Researcher: How does a nanobody cover a patch of hydrophobic helix while accommodating the charged side chains around it? That is the problem at this site on FliS, a flagellar secretion chaperone from Bacillota.

The target sequence is: MKRGDSMDRYSNGYEVYQENQISTSSRSGLLLMLYDGALKFLRFALTAMEEKKVEEAHGNLVKVQDILNELMATLNFDAGEIAGKLYSLYEYMNQELIDANIQKDSEKVEKVYGMLEELRNAWAKAMDPA

The starting nanobody is: QVQLVESGGGLVQAGGSLRLSCVVSGSTFSTSLMGWYRQAPGKQRELVAAILSSGITLYVDSVKGRFTISKDNAKKTVYLQMNSLKPEDTADYFCNLRPPGGSGVEVWGQGTQVTVSS

Here is the predicted structure of the unmutated complex.
Amino acid sequence: MKRGDSMDRYSNGYEVYQENQISTSSRSGLLLMLYDGALKFLRFALTAMEEKKVEEAHGNLVKVQDILNELMATLNFDAGEIAGKLYSLYEYMNQELIDANIQKDSEKVEKVYGMLEELRNAWAKAMDPA
Amino acid sequence: QVQLVESGGGLVQAGGSLRLSCVVSGSTFSTSLMGWYRQAPGKQRELVAAILSSGITLYVDSVKGRFTISKDNAKKTVYLQMNSLKPEDTADYFCNLRPPGGSGVEVWGQGTQVTVSS
């Protein structure tokens, strides 16, 4: 969907959401901690899959799914249109990891890693005032 | 109605240890996300450690290896074991509970003061 003012409104929506995160700083630290934890467990899962340690890979993927569930729960308190889109994205990631675990598909795990890393970096940049 | 009561704070010399406790009443304790935050004078409240309902523990870098968060579901209590304390750890420490399902409002305790002398 394309609107000249709509792009400005989306930018303003991110700014308002970010300002609310800053004003309730307890949530910004939790958000980054959850992302970093998920990225860590994804790395452990990838290493376990490479080494064909099926039980270890499974355990780490489940931990990531638990963290994604917590991320979705965190968004509900700050909800707006942007939060709803993030919620859907987290649901997609959950499904990709379930499929990756069943199919032993490390490329799906790497895709989720890249998506989470991009989101984590975007949040960290937004929380680091110039 | 959920209530959180912290205890275990006090004055301790650098290098010492303290164990904070947070007793929870009137909640679905075992299914909630629990965390410890701290607030030094003139600073914003910051997250220190979290324990998910699944039992996963997460820490900020400044306390990794020194602090351990844990919980006892039977006692509805979350703990923060703080070892190798530094003057920089001086703060009010607050317990936080976040209920499952995203519809609940997070709950805070009243805090317990930790003072680490050099």

Modeller: All the structures and binding effects here are computed, not measured. Numbering runs sequentially along each chain, without an antibody scheme. Initially, binder Leu33, Leu47, Leu52 and Leu58 cover target Leu30, Met33, Leu34 and Ile67. Around these lie the target's Arg27, Lys63, Asp66 and Glu70.

Researcher: Is it true, as my colleague thinks, that L58M with R98S weakens predicted binding?

Modeller: Yes, it is predicted to weaken. In the binder's CDR2, Met58 keeps leucine's contacts with target Met33 and Leu34 and adds Ile67. In CDR3, Ser98 removes a positive charge near target Arg27 but gives up arginine's packing against Leu30 and Phe77. That loss may matter, though this trial cannot separate the substitutions.

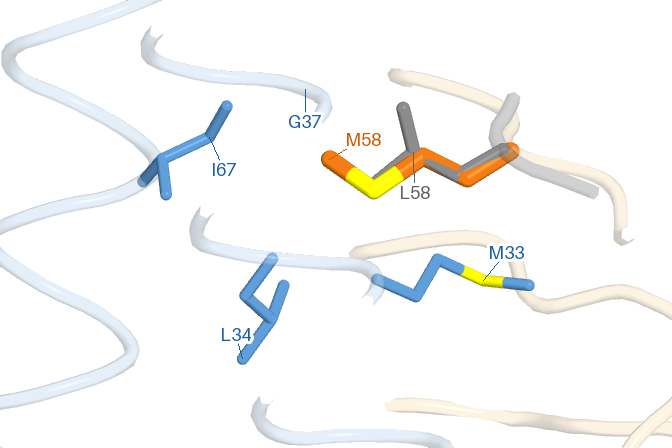
L58M beside target Met33, Leu34 and Ile67, with the old side chain gray, the new one orange and target residues blue. Here and below, any dashes link polar atoms that lie close in one sampled model; the text counts only contacts that most of the models share.

Researcher: Which direction does predicted affinity move with R98N?

Modeller: It stays about where it was. Asn98 only grazes target Arg27 and Leu30, while the backbone of binder Ser53 gains a hydrogen bond to target Glu70. Reduced repulsion and the new bond may offset the lost packing. The starting design remains the parent sequence.

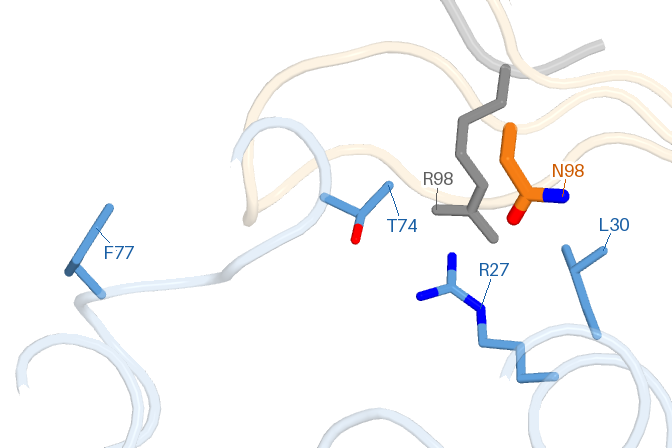
R98N with target Arg27, Leu30, Thr74 and Phe77.

Researcher: True or false: combining L52F, Y59E and G101Q makes a weaker predicted binder.

Modeller: True, far weaker, with no reliable placement on the target. In the parent sequence, Leu52 nestles against target Leu34, Ile67 and Glu70, whereas binder Tyr59 and Gly101 are peripheral. Phenylalanine might crowd that space, but there are no dependable new contacts to confirm it.

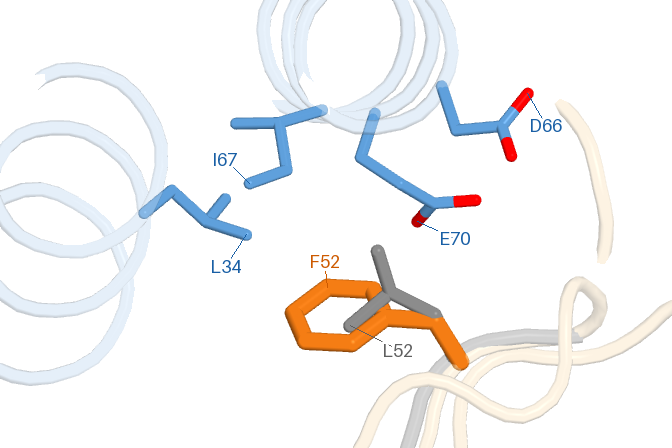
L52F, with the variant laid onto the earlier pose, near target Leu34, Asp66, Ile67 and Glu70.

Researcher: My colleague expects S54N to bind more poorly than the parent sequence. Do you agree?

Modeller: Yes, modelled binding is much poorer. Ser54 in CDR2 rests against target Asp66, and with asparagine the complex has no trustworthy arrangement. The contacts do not explain so large a drop.

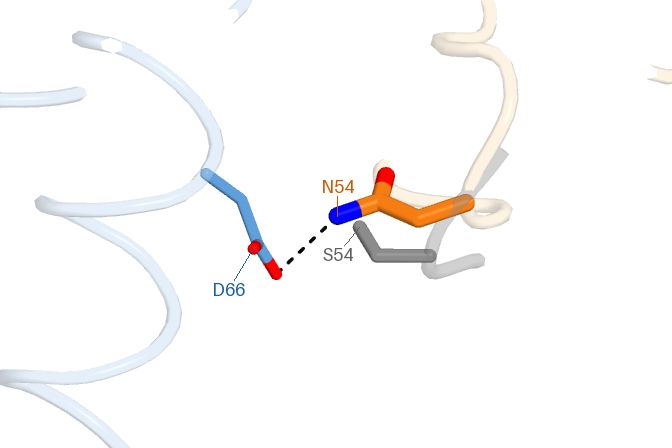
S54N beside target Asp66.

Researcher: Where does affinity go when S54N comes with G102W and V105S?

Modeller: Downward in the prediction, though less steeply than with S54N alone. Asn54 now hydrogen-bonds to target Asp66, so asparagine can fit. Trp102 reaches target Gln21, Arg27, Thr74 and Leu75 and bonds to Asn76, where glycine made only glancing contacts. Binder position 105 stays disengaged, and Leu52 loses target Ile67. The tryptophan may partly compensate, but its effect is not isolated.

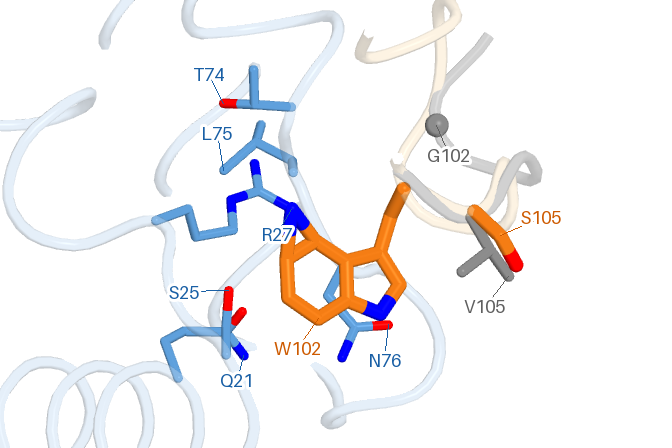
G102W and V105S, with the old binder laid onto the new pose, near target Gln21, Arg27, Thr74 and Asn76.

Researcher: True or false: L52I weakens binding.

Modeller: False, predicted binding strengthens, and this becomes the parent sequence. Ile52 keeps target Ile67 and Glu70 and trades Leu34 for Asp66. Next door, the binder's Ser53 backbone gains a hydrogen bond to target Glu70, and its Ser54 gains one to Asp66. Branching closer to the backbone may seat CDR2 better against these acidic residues while preserving hydrophobic contact.

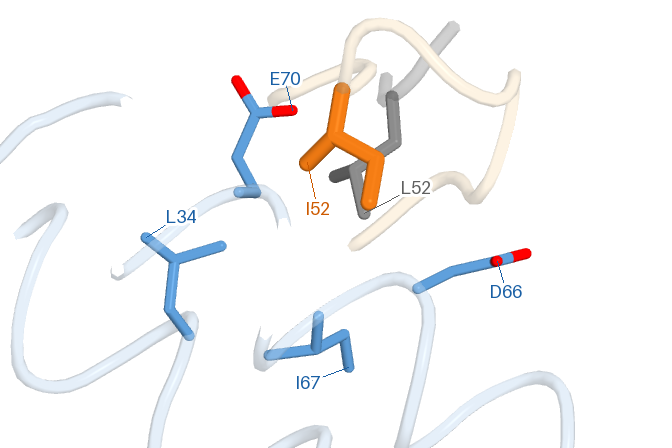
L52I among target Leu34, Asp66, Ile67 and Glu70.

Researcher: Is my colleague justified in thinking that L33A binds more poorly?

Modeller: Yes, the predicted loss is large. Leu33 in CDR1 lies against target Leu30 and Glu70, while alanine scarcely reaches Glu70. Binder Ile52 also loses its packing on target Asp66, and Ser54 its hydrogen bond there. Leucine's bulk probably both covers the helix and supports the neighbouring loop.

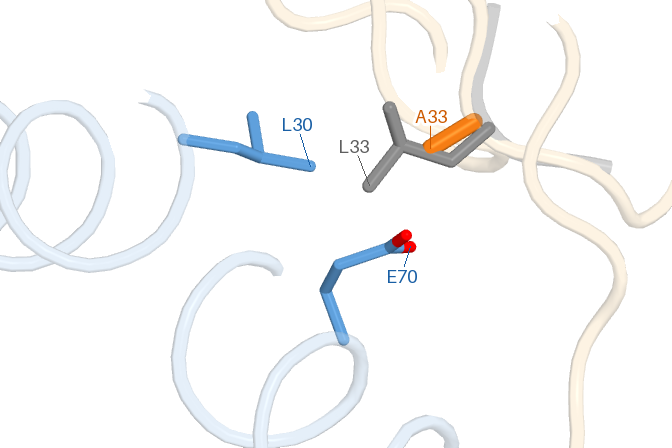
L33A with target Leu30 and Glu70.

Researcher: Which way does affinity move with I56N and E106D?

Modeller: Sharply downward, as computed. Ile56 in CDR2 contacts target Phe41, Lys63 and Asp66; asparagine loses the ring and only brushes the others. In CDR3, Asp106 exchanges a hydrogen bond to target Ser26 for a salt bridge with Arg27, which the backbone of binder Gly104 also engages. These polar gains may fail to repay the lost nonpolar cover, although either substitution could contribute.

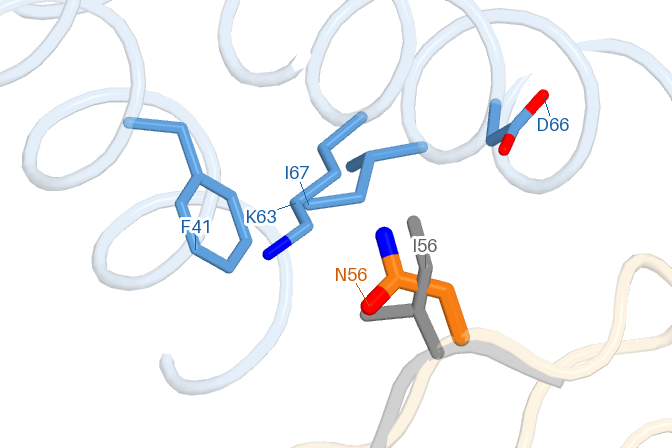
I56N near target Phe41, Lys63, Asp66 and Ile67.

Researcher: True or false: G102I makes a weaker binder.

Modeller: True, according to the prediction. Gly102 in CDR3 makes a backbone-to-backbone hydrogen bond with target Leu75, whereas isoleucine finds no lasting contact. Its branched side chain may disfavor the loop shape needed to reach the target.

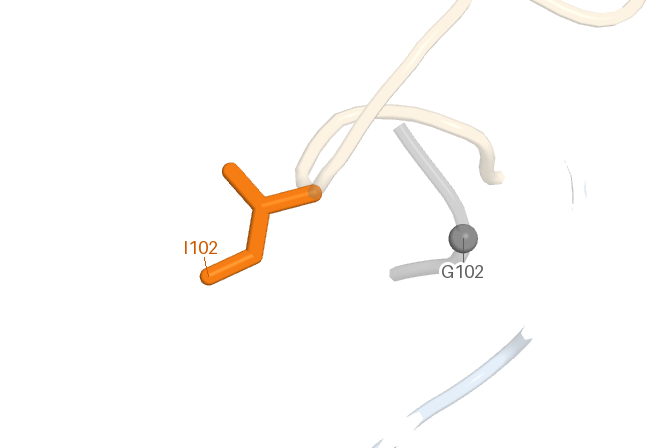
G102I, with the old binder laid onto the new pose and no target residue close enough to draw.

Researcher: My colleague suspects that R98N with G104A lowers affinity. What is your opinion?

Modeller: No, predicted affinity rises, and both substitutions join the parent sequence. Arg98 bonded to target Ser26 and lay against Leu30 and Arg27, putting like charges together. Neutral Asn98 hydrogen-bonds to that arginine instead, as does the backbone of binder Ala104, where glycine hardly made contact. R98N alone changed little earlier, so the gain may depend on Ala104 or on the Ile52 background.

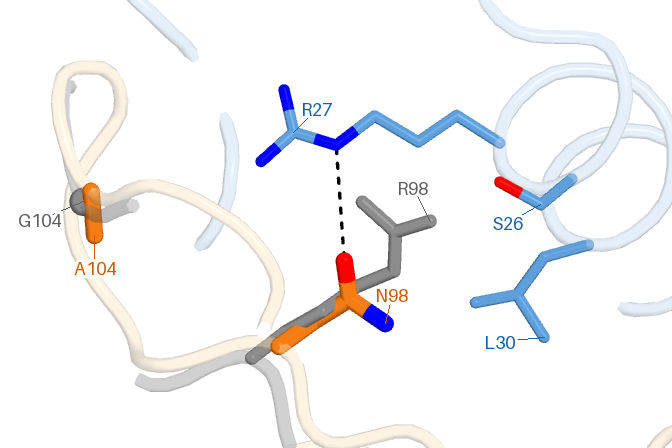
R98N and G104A with target Ser26, Arg27 and Leu30.

Researcher: In which direction does G101K take affinity?

Modeller: Downward, in the model. The hydrogen bond between the backbones of binder Gly101 and target Ala73 disappears, leaving lysine only skimming that residue. Glycine's flexibility probably allows the close approach.

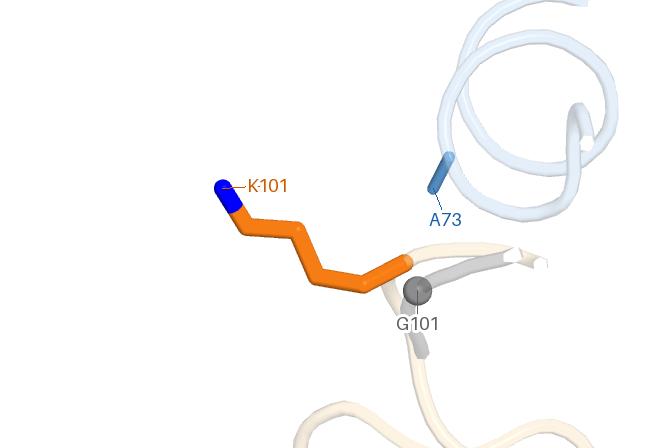
G101K beside target Ala73.

Researcher: True or false: S53G, L58F and G102A together weaken binding.

Modeller: True, by a large predicted margin. Gly53 loses serine's hydrogen bonding to target Glu70, and Ala102 loses a backbone bond to target Gln21. Phe58 keeps target Met33 and Leu34 but trades Phe41 for Gly37 and Ile67. Bonds from binder Ala104 to target Arg27 and binder Glu106 to target Ser26 also vanish. With both loops disturbed, no single substitution can be blamed.

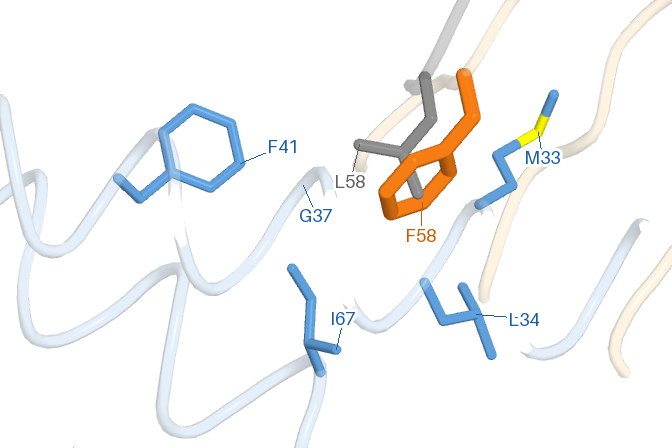
L58F among target Met33, Leu34, Gly37, Phe41 and Ile67.

Researcher: Does L58M alone bind more poorly, as my colleague thinks?

Modeller: Yes, that is the prediction. Methionine retains target Met33 and Leu34 but loses Phe41. Leucine's compact, forked shape seems to suit this hydrophobic surface better than a flexible, unbranched chain.

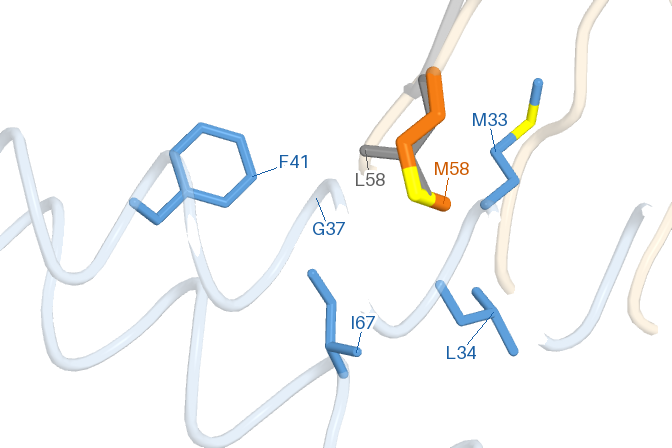
L58M with target Met33, Leu34 and Phe41.

Researcher: Where does affinity head with G102N and A104W?

Modeller: It is predicted to fall. Trp104 preserves the backbone bond to target Arg27 and adds packing there and on Thr74. Asn102, however, loses glycine's bond to target Gln21 and only grazes Asn76. That loss, or the bulk of tryptophan in the loop, may outweigh the added contact.

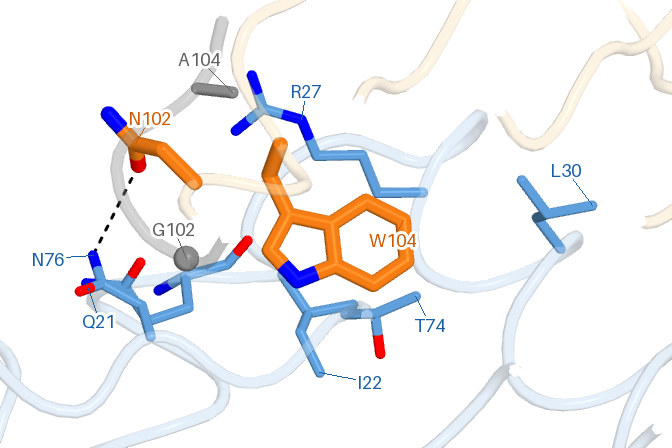
A104W and G102N, with the old binder laid onto the new pose, near target Gln21, Arg27, Thr74 and Asn76.

Researcher: True or false: M34I, I56V and G102F make a weaker binder.

Modeller: False, it is predicted to be stronger, and all three are carried forward. Phe102 exchanges the backbone bond to target Gln21 for one to Arg27 and lies against Arg27 and Thr74. Aromatic rings often pair well with arginine. Val56 stays hydrophobic, keeping target Phe41 and Lys63 and adding Asp66. Binder position 34 has no persistent target contact before or after. Phenylalanine is a plausible contributor, but the credit belongs to the set.

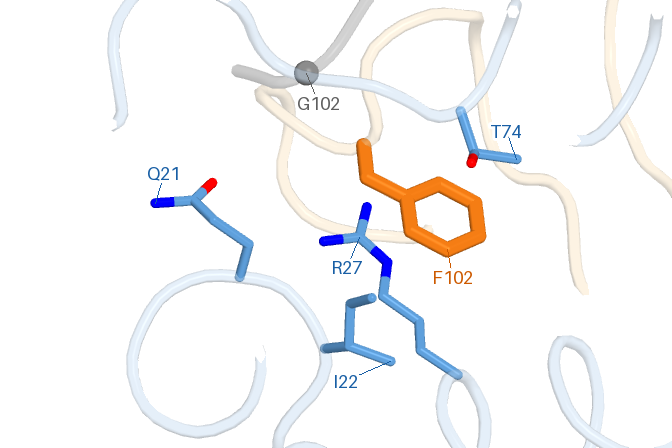
G102F, with the old binder laid onto the new pose, near target Gln21, Ile22, Arg27 and Thr74.

Researcher: My colleague expects poorer binding from A50S with Y59W. Is that so?

Modeller: Yes, computed binding is poorer. Before and after, binder position 50 only skims target Leu30 and Met33, and position 59 brushes Met33, with tryptophan also nearing Lys40. Binder Leu33, Asn98 and Phe102 gain packing, but framework Tyr37 loses both its packing and its hydrogen bond to target Ser26. The binder may have shifted off that anchor.

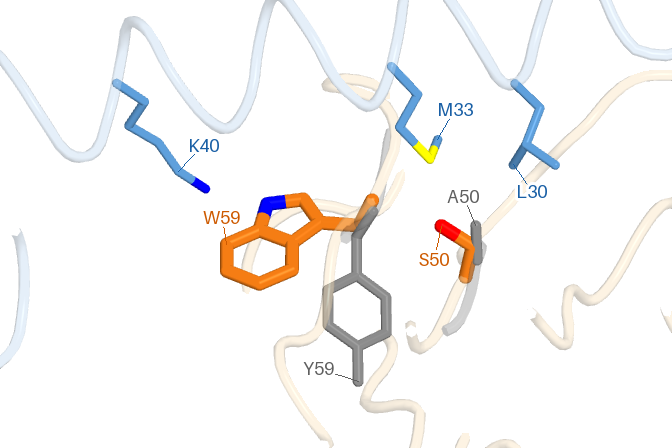
A50S and Y59W near target Leu30, Met33 and Lys40.

Researcher: Which design is best overall?

Modeller: The one carrying M34I, L52I, I56V, R98N, G102F and G104A. It is predicted to bind far better than the start, with a confidently modelled interface.

Its sequence is: QVQLVESGGGLVQAGGSLRLSCVVSGSTFSTSLIGWYRQAPGKQRELVAAIISSGVTLYVDSVKGRFTISKDNAKKTVYLQMNSLKPEDTADYFCNLNPPGFSAVEVWGQGTQVTVSS

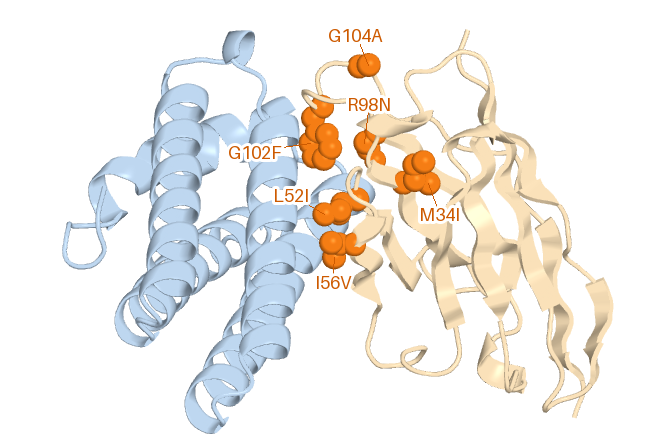
The whole final complex, with the target pale blue, the binder pale orange and side chains that differ from the start as orange spheres.

Researcher: What does this target want from a binder?

Modeller: The predictions favor branched aliphatic side chains over its helices: binder Leu33 and Leu47 on target Leu30, Ile52 on target Ile67, and Val56 and Leu58 around target Phe41. Beside these, they favor serines at binder positions 53 and 54, hydrogen-bonding to target Glu70 and Asp66.

Around target Arg27, they favor neutral partners in combination: the binder's Asn98, the Ala104 backbone and an aromatic Phe102. Binder Gly101 meets the backbone of target Ala73, while binder Tyr37, Glu106 and Trp108 hold target Ser26.

In the binder, they disfavor alanine at 33, asparagine at 54, methionine at 58, lysine at 101 and isoleucine at 102. Phenylalanine at 52 and asparagine at 56 are also suspect, though seen only alongside other substitutions. Extra contact appears most useful when the hydrophobic cover and its neighbouring hydrogen bonds stay in place.